Our target is a TfoX/Sxy family protein from Chryseobacterium.

Target sequence: MYNETLVNRIRETLIGEKNVVEKKMFQGLSFMVDDKLCIGVRDNEILCRIDPEKAELELEKNYCRPMMHGGKMMKGYIFISEEGYRHNSDFHYYVNLCLEYNKVVQKTKKK

Starting minibinder: MDDEFKEALEETLRRVEELERRGEDPEAVAERKRKVKALLELYDLLEDEEGMMVLAFFPPADVEEIEREVRRLRSQ

Predicted complex (target, then binder):
Amino acid sequence: MYNETLVNRIRETLIGEKNVVEKKMFQGLSFMVDDKLCIGVRDNEILCRIDPEKAELELEKNYCRPMMHGGKMMKGYIFISEEGYRHNSDFHYYVNLCLEYNKVVQKTKKK
Amino acid sequence: MDDEFKEALEETLRRVEELERRGEDPEAVAERKRKVKALLELYDLLEDEEGMMVLAFFPPADVEEIEREVRRLRSQ
């Protein structure tokens, strides 16, 4: 389940980007930019894929938490709670961090 | 790094299979085994980034949801 208003807000922000594909799966929706995961939405949270070193700094904020799987922190992936994107400037800050990293990250190839 | 994510699922499967061989709590072990195998199959059918998304960010509600998604992807 995900907040449709939040999804629309992200969709509108990404209108100028080329090659954006939305993928709905289970409880969330993701924005793939240039065939790479960029931004996700689950409930009222934004998943941000950003530079891993910047993610470590952002995790010092109480409204940011790491993506964890099996007790392992997935570097470069953080969840932003509603407090962290409530103001428009903060929302665009995180979207821009995602877009900046998306331009330099390489596609994960399947082995 | 992405291989580490799949490796964690494979390790979980190995532990569940050991519990199965010991006969400990067979109904719960069978359910856990079914879920882990379905997650591994789903991960293999998705691109690596989609697999990470599915398993880490958008967890399914139950094993049937995972199995339906696997069937959907195989029919593409």
């Amino acid at each position: 389940m995900y907040n449709e208003t939040l999804v629309n807000r992200i969709r509108e922000t990404l209108i100028g980007e080329k090659n954006v594909v939305e993928k709905k799966m289970f409880q969330g929706l993701s924005f793939m930019v240039d065939d790479k995961l960029c931004i996700g939405v689950r409930d009222n949270e934004i998943l941000c894929r950003i530079d891993p070193e910047k993610a470590e700094l952002e995790l010092e904020k109480n409204y940011c938490r790491p993506m964890m799987h099996g007790g392992k922190m997935m570097k470069g992936y953080i969840f932003i709670s509603e407090e962290g994107y409530r103001h428009n400037s903060d929302f665009h800050y995180y979207v821009n961090l995602c877009l900046e990293y998306n331009k330099v990250v390489q596609k994960t190839k399947k082995k | 790094m992405d291989d580490e994510f799949k490796e964690a699922l494979e390790e979980t499967l190995r532990r569940v299979e050991e519990l199965e061989r010991r006969g400990e709590d067979p109904e719960a072990v069978a359910e856990r085994k079914r879920k882990v195998k379905a997650l591994l199959e789903l991960y293999d059918l998705l691109e690596d980034e989609e697999g990470m998304m599915v398993l880490a960010f958008f967890p399914p509600a139950d094993v049937e949801e995972i199995e339906r998604e696997v069937r959907r992807l195989r029919s593409q």

Every structure and binding outcome here is computed, and none is measured.

## Candidate 1

We give the binder leucine in place of Asp2, tryptophan in place of Met52 and asparagine in place of Pro59. Its predicted association with the target seems to hold. Trp52, in helix 3, keeps methionine's contact with target Tyr77 and adds Leu37, while Leu2 gives up a hydrogen bond to target Thr108. These effects may cancel. The starting design remains our reference.

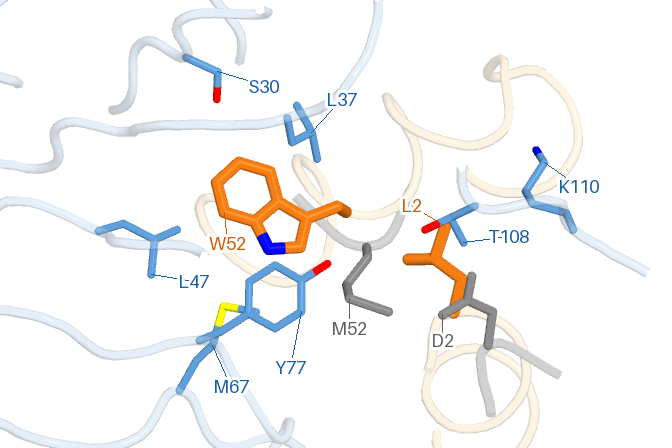
Trp52 and Leu2 with target Leu37, Tyr77 and Thr108, showing old side chains in gray, new ones in orange and target residues in blue. Throughout, dashed lines are the polar contacts of just the one model drawn; the text follows the consensus of the predictions, so the two can differ.

## Candidate 2

With isoleucine in place of Leu42, phenylalanine in place of Leu46 and tyrosine in place of Phe58, the predicted grip is looser than before. The original residues rest against target Met25 and Phe26, so this greasy patch may be sensitive to shape. Without a reliable pose we cannot tell, and we keep the reference.

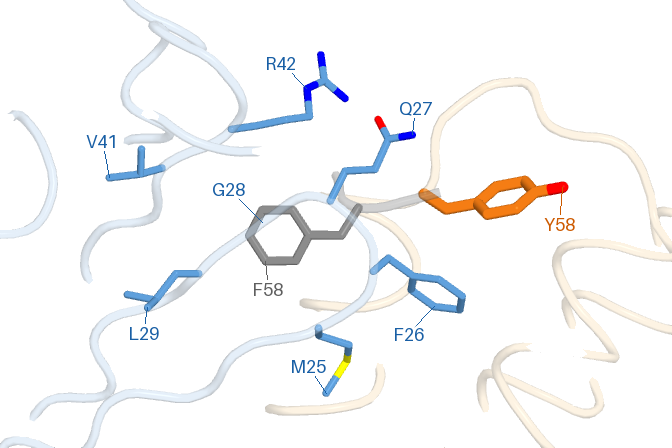
Tyrosine in place of Phe58, with target Met25, Phe26 and Gly28.

## Candidate 3

Now take serine in place of Thr12, tyrosine in place of Met52 and phenylalanine in place of Glu69. Predicted engagement intensifies greatly. Tyr52 lies against target Met32, Leu37 and Leu47 and hydrogen-bonds to Ser30, suiting a hydrophobic pocket with a polar spot. In helix 4, Phe69 covers target Met25 as well as Phe26, which glutamate already touched. Ser12, in helix 1, bonds to target His69, where threonine had no lasting contact. Any of these could contribute, and all enter the new reference.

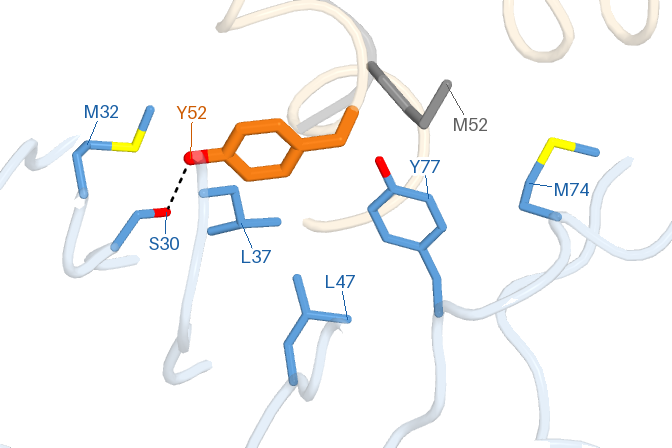
Tyrosine in place of Met52, with target Ser30, Met32, Leu37 and Leu47.

## Candidate 4

Glutamine in place of Tyr43, tryptophan in place of Glu49 and alanine in place of Tyr52 bring a large predicted regression. No convincing pose emerges. Alanine would leave the pocket by target Leu37 mostly empty, but the other mutations may also disturb contacts with target Thr108 and Lys110. The reference stands.

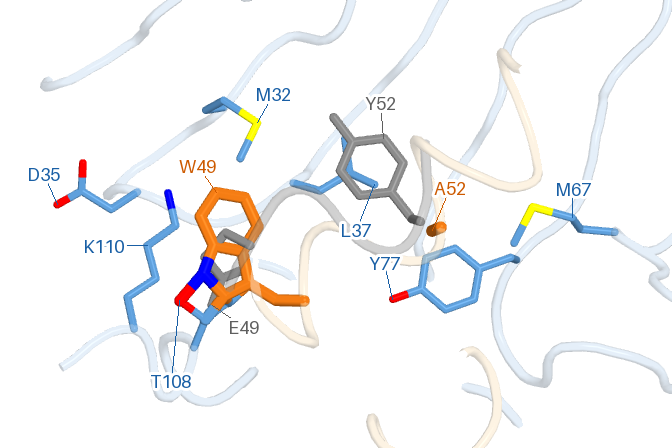
Trp49 and Ala52, with target Met32, Leu37 and Thr108.

## Candidate 5

With aspartate in place of Glu50 and alanine in place of Phe57, the modelled association deteriorates sharply. The binder docks differently, with loop residue 50 pairing with target Arg49 instead of Lys23. Position 57, in helix 3, loses its ring's packing against target Gly28, Leu29 and Arg42, keeping just a backbone bond to Arg42. That ring may help seat the binder, and we keep the reference.

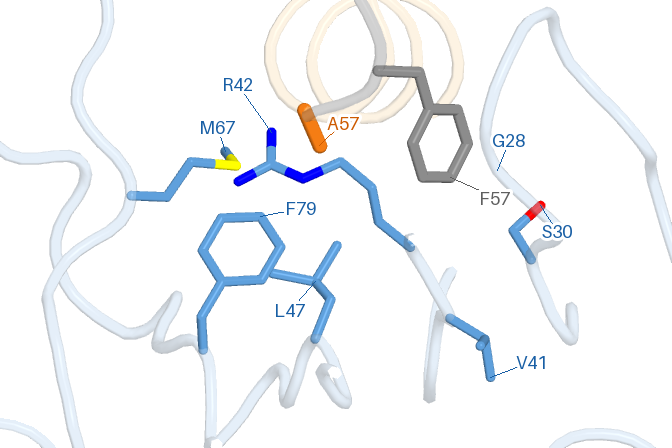
Alanine in place of Phe57, with target Gly28, Ser30 and Arg42.

## Candidate 6

Tryptophan in place of Leu55 and glutamine in place of Phe69 loosen the predicted grip. The binder shifts, and position 55 leaves target Met67, His69 and Met74 for Phe26, perhaps because tryptophan is too bulky for leucine's seat. Polar Gln69 loses the ring's hold on target Met25 and Phe26. Neither mutation is kept.

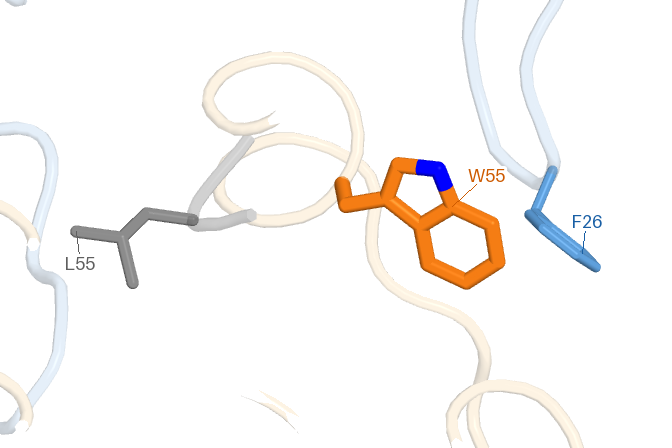
Tryptophan in place of Leu55, with target Phe26 and the old binder overlaid on the new pose.

## Candidate 7

With glutamine in place of Asp48 and isoleucine in place of Tyr52, predicted engagement fades markedly. Ile52 touches target Leu37 and Tyr77 but loses Met32, Leu47 and the bond to Ser30, suggesting that greasiness alone is insufficient. Gln48 also removes a negative charge beside the target's lysine-rich tail, so the cause may be shared. We keep the reference.

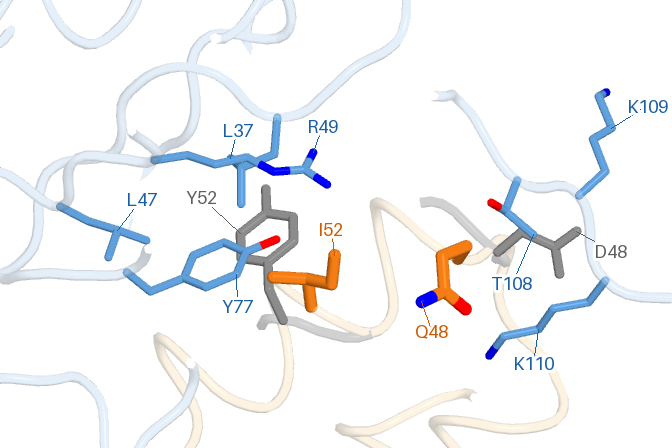
Ile52 and Gln48, with target Leu37, Tyr77, Thr108 and Lys110.

## Candidate 8

Phenylalanine in place of Glu47 and glycine in place of Glu50 give a steep predicted regression. The binder finds no trustworthy pose. Glu47 only grazes target Lys110, but Glu50 forms a salt bridge with target Lys23 that glycine cannot make, and glycine may also slacken the loop. Both mutations are dropped.

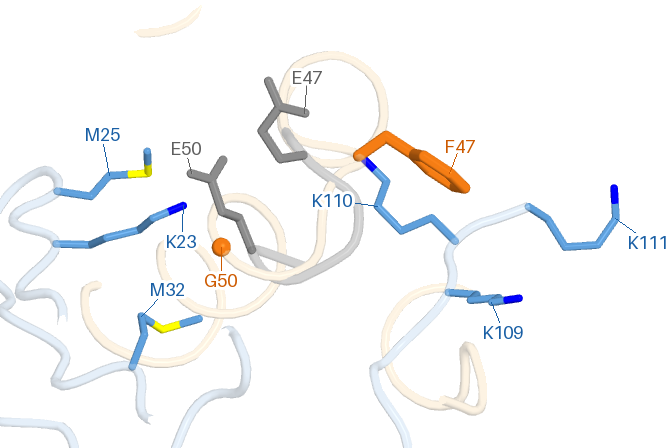
Phe47 and Gly50 overlaid on the reference pose, with target Lys23 and Lys110.

## Candidate 9

With glutamate in place of Asp2 and asparagine in place of Glu49, the predicted association improves. Loop residue 49 leaves target Lys107 and Thr108 to touch Met32 and hydrogen-bond to the backbone of Asp35. A short, neutral amide plausibly suits that acidic neighbor. Position 2 has no lasting contact either way, though its effect is not tested separately. This becomes the reference.

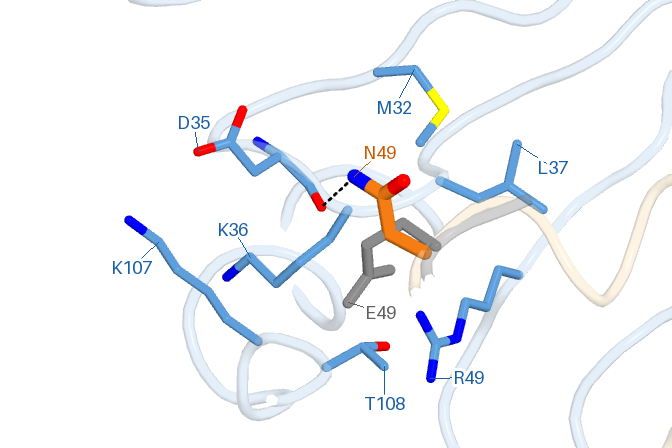
Asparagine in place of Glu49, with target Met32, Asp35, Lys107 and Thr108.

## Candidate 10

Tyrosine in place of Phe5 and glutamate in place of Ala8 make the predicted grip much looser. In the reference, these helix 1 residues face target Met67, His69, Met74 and Tyr77. A hydroxyl and a charge may sit poorly on that largely nonpolar surface, but the pose is too uncertain to say. The reference stays.

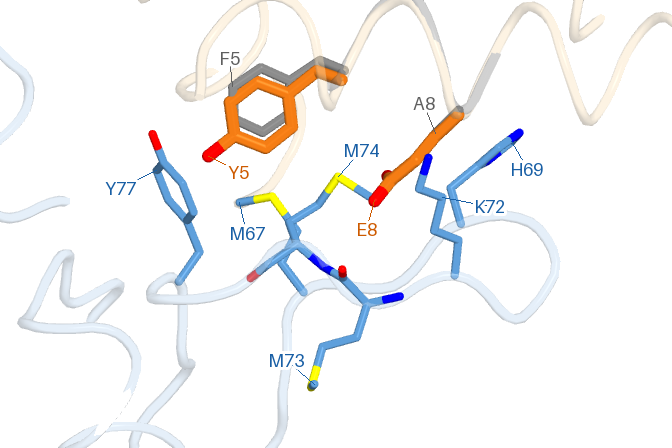
Tyr5 and Glu8 overlaid on the reference pose, with target Met67, His69, Met74 and Tyr77.

## Candidate 11

With arginine in place of Glu11, glutamine in place of Phe57 and glutamate in place of Phe69, modelled engagement fades sharply. The pose shifts, and Gln57 leaves target Met25, Gly28 and Leu29, merely brushing Arg42. Glu69 still touches target Met25 and Phe26, while Arg11 finds no partner. Trading two rings for polar groups probably costs hydrophobic burial. We keep none of these.

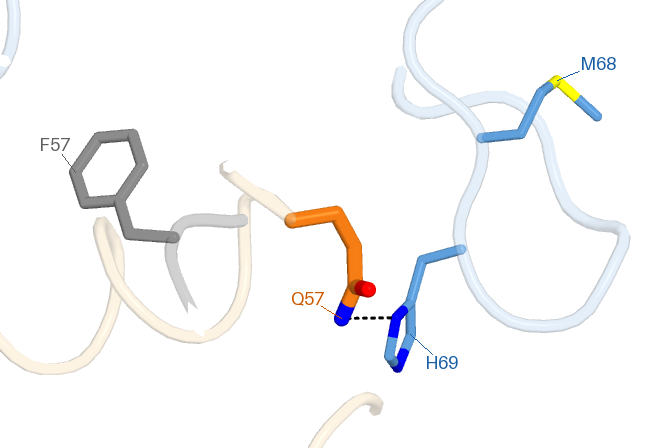
Glutamine in place of Phe57, with target Met68 and His69 and the old binder overlaid on the new pose.

## Candidate 12

Glutamate in place of Ala56 and tyrosine in place of Phe57 produce a large predicted regression. Ala56 sits close enough for its backbone to bond to target Arg42, so a longer side chain might crowd the site. With no dependable pose, we cannot separate that from the hydroxyl added next door. The reference is unchanged.

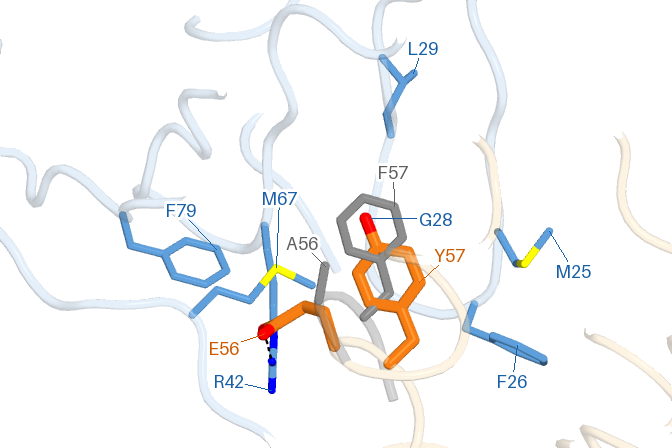
Glu56 and Tyr57, with target Gly28, Leu29, Arg42 and Met67.

## Candidate 13

With threonine in place of Ser12, lysine in place of Asn49 and glutamine in place of Ala56, the predicted association deteriorates greatly. There is no credible pose to inspect. The mutations put at risk the binder's hydrogen bonds to target His69, Asp35 and Arg42, respectively, and each adds bulk where space may be limited. We retain the reference.

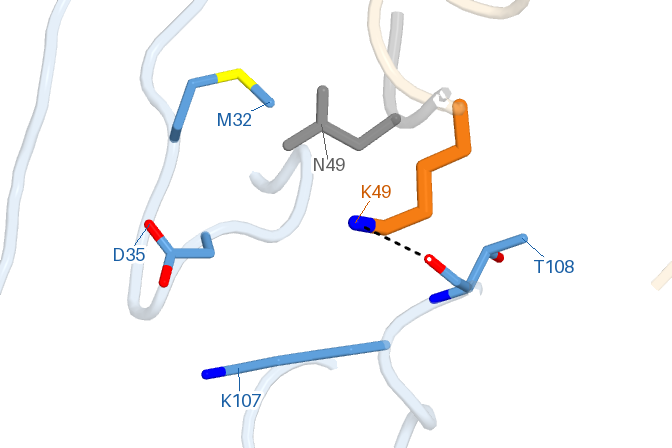
Lysine in place of Asn49, with target Met32, Asp35 and Lys107.

## Candidate 14

Histidine in place of Tyr52 and methionine in place of Phe58 leave the predicted grip far looser. His52 preserves the bond to target Ser30 but no longer reaches Leu47. Met58, in the loop after helix 3, keeps target Phe26 but loses Met25. The hydrogen bond apparently cannot make up for thinner packing, and the reference stands.

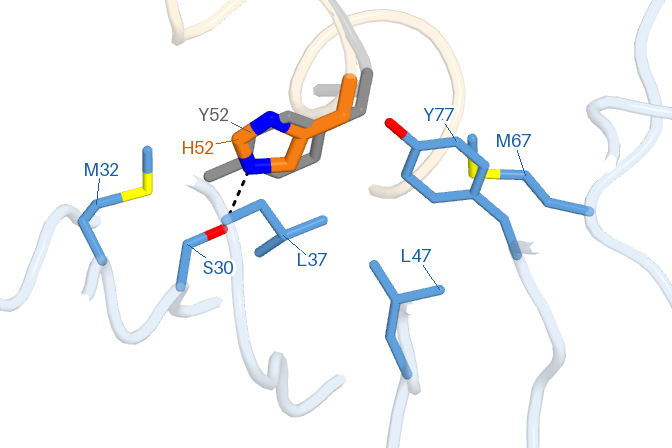
Histidine in place of Tyr52, with target Ser30, Met32, Leu37 and Leu47.

## Candidate 15

With tryptophan in place of Phe5 and arginine in place of Asp48, predicted engagement falls away steeply. The docking is unresolved. Tryptophan may overfill phenylalanine's site among target Met67, Met74 and Tyr77, while arginine would bring a positive charge up to target Lys110. Neither is carried forward.

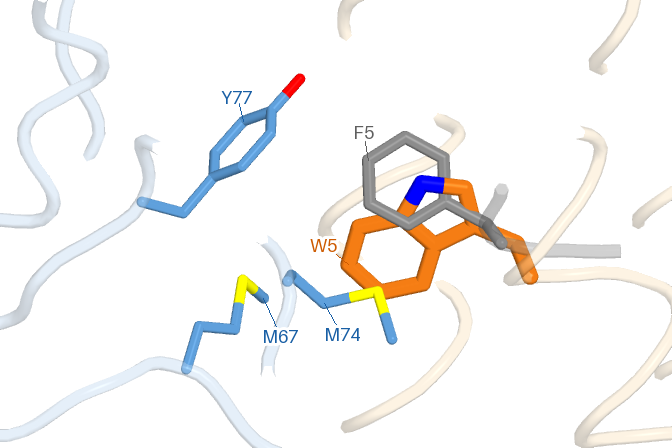
Tryptophan in place of Phe5, with target Met67, Met74 and Tyr77.

## Candidate 16

Proline in place of Tyr52 and glutamate in place of Phe69 mark a major predicted regression. No pose is convincing. Proline removes the ring and hydroxyl facing target Leu37 and Ser30 and may distort helix 3, while glutamate offers a charge to nonpolar target Met25 and Phe26. We keep the reference.

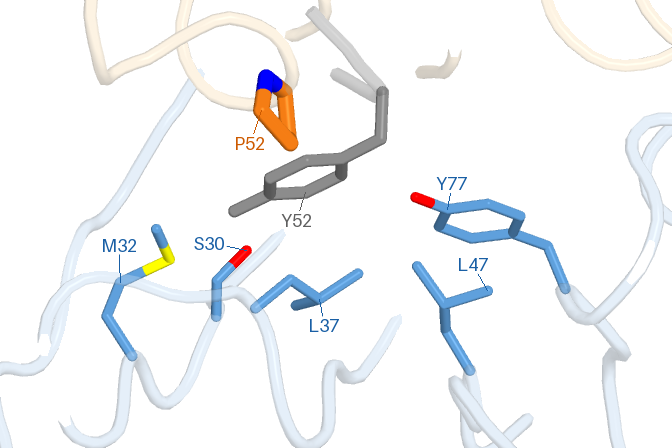
Pro52 overlaid on the reference pose, with target Ser30, Met32, Leu37 and Leu47.

## Candidate 17

With proline in place of Ser12, valine in place of Glu50 and tyrosine in place of Phe57, the modelled association deteriorates sharply. Proline cannot supply serine's bond to target His69 and may kink helix 1, and valine cannot pair with target Lys23. Lacking a reliable pose, we learn little about the tyrosine. The reference stays.

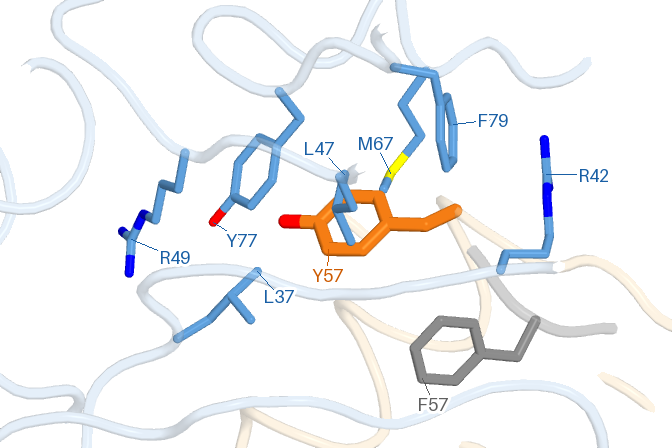
Tyr57 overlaid on the reference pose, with target Arg42, Leu47 and Phe79.

## Candidate 18

Tyrosine in place of Phe57 and leucine in place of Pro60 tighten the predicted grip. Tyr57 keeps the ring against target Met25, Gly28 and Arg42 and adds hydrogen bonds to Ser30 and the backbone of Leu29. Those bonds are a plausible explanation, although Leu60, with no lasting target contact, could act through its loop. The earlier losses with Tyr57 thus probably reflect its companion mutations. This is our new reference.

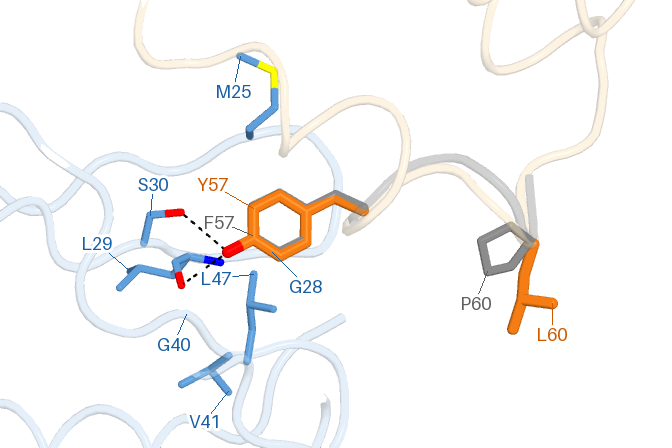
Tyr57 and Leu60, with target Met25, Gly28, Leu29 and Ser30.

## Candidate 19

With glutamate in place of Ala8 and tryptophan in place of Asp48, predicted engagement fades greatly. Yet both reach further: Glu8 adds target Lys72 and Met74 to His69, and Trp48 leaves target Lys110 for Asp35 and Lys107 through Lys109. Binder Phe5 does lose target Met67, and the acid by the tail is gone, but the contacts do not clearly explain so large a drop. We keep the reference.

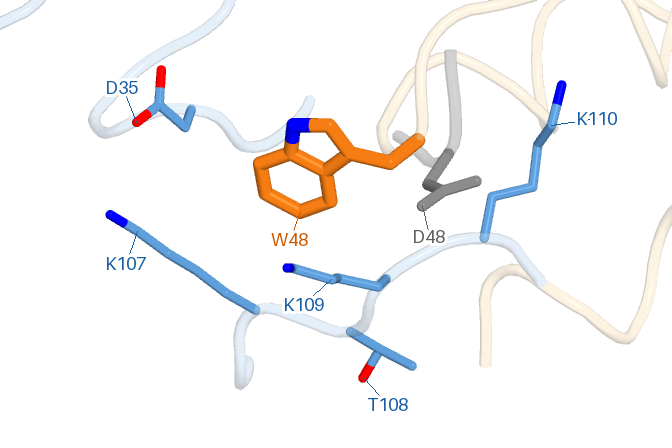
Tryptophan in place of Asp48, with target Asp35, Lys107, Thr108 and Lys109.

## What the target asks of a binder

The best design is candidate 18, predicted to bind far better than the start, with a confidently modelled interface. It carries the mutations Glu2, Ser12, Asn49, Tyr52, Tyr57, Leu60 and Phe69.

Final sequence: MEDEFKEALEESLRRVEELERRGEDPEAVAERKRKVKALLELYDLLEDNEGYMVLAYFPLADVEEIERFVRRLRSQ

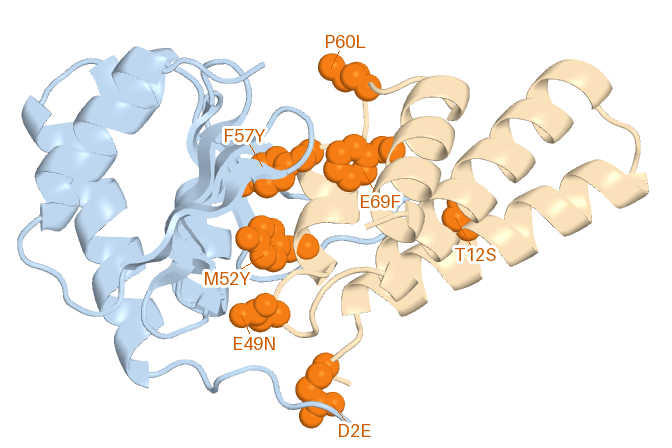
The whole final complex, with the target pale blue, the binder pale orange and side chains that differ from the start as orange spheres.

Because mutations always come in groups, the lessons for single positions are inferences. At the center, the predictions favor tyrosines at binder positions 52 and 57, whose rings pack against the target's strands while both bond to its Ser30. They favor phenylalanines at 58 and 69 over target Met25 and Phe26. Along the target's stretch from Met67 to Tyr77, they favor the binder's nonpolar Phe5 and Leu55, a small Ala8, and Ser12 bonding to target His69.

In the binder's loop, the favored residues are Asp48 beside target Lys110, Asn49 at the backbone of target Asp35, and Glu50 paired with target Lys23. The predictions argue against stripping the central rings, enlarging positions 5, 8, 55 or 56, putting proline at 12 or 52, and removing the acids at 48 and 50. They favor a close fit with well-placed hydrogen bonds over simply touching more of the target.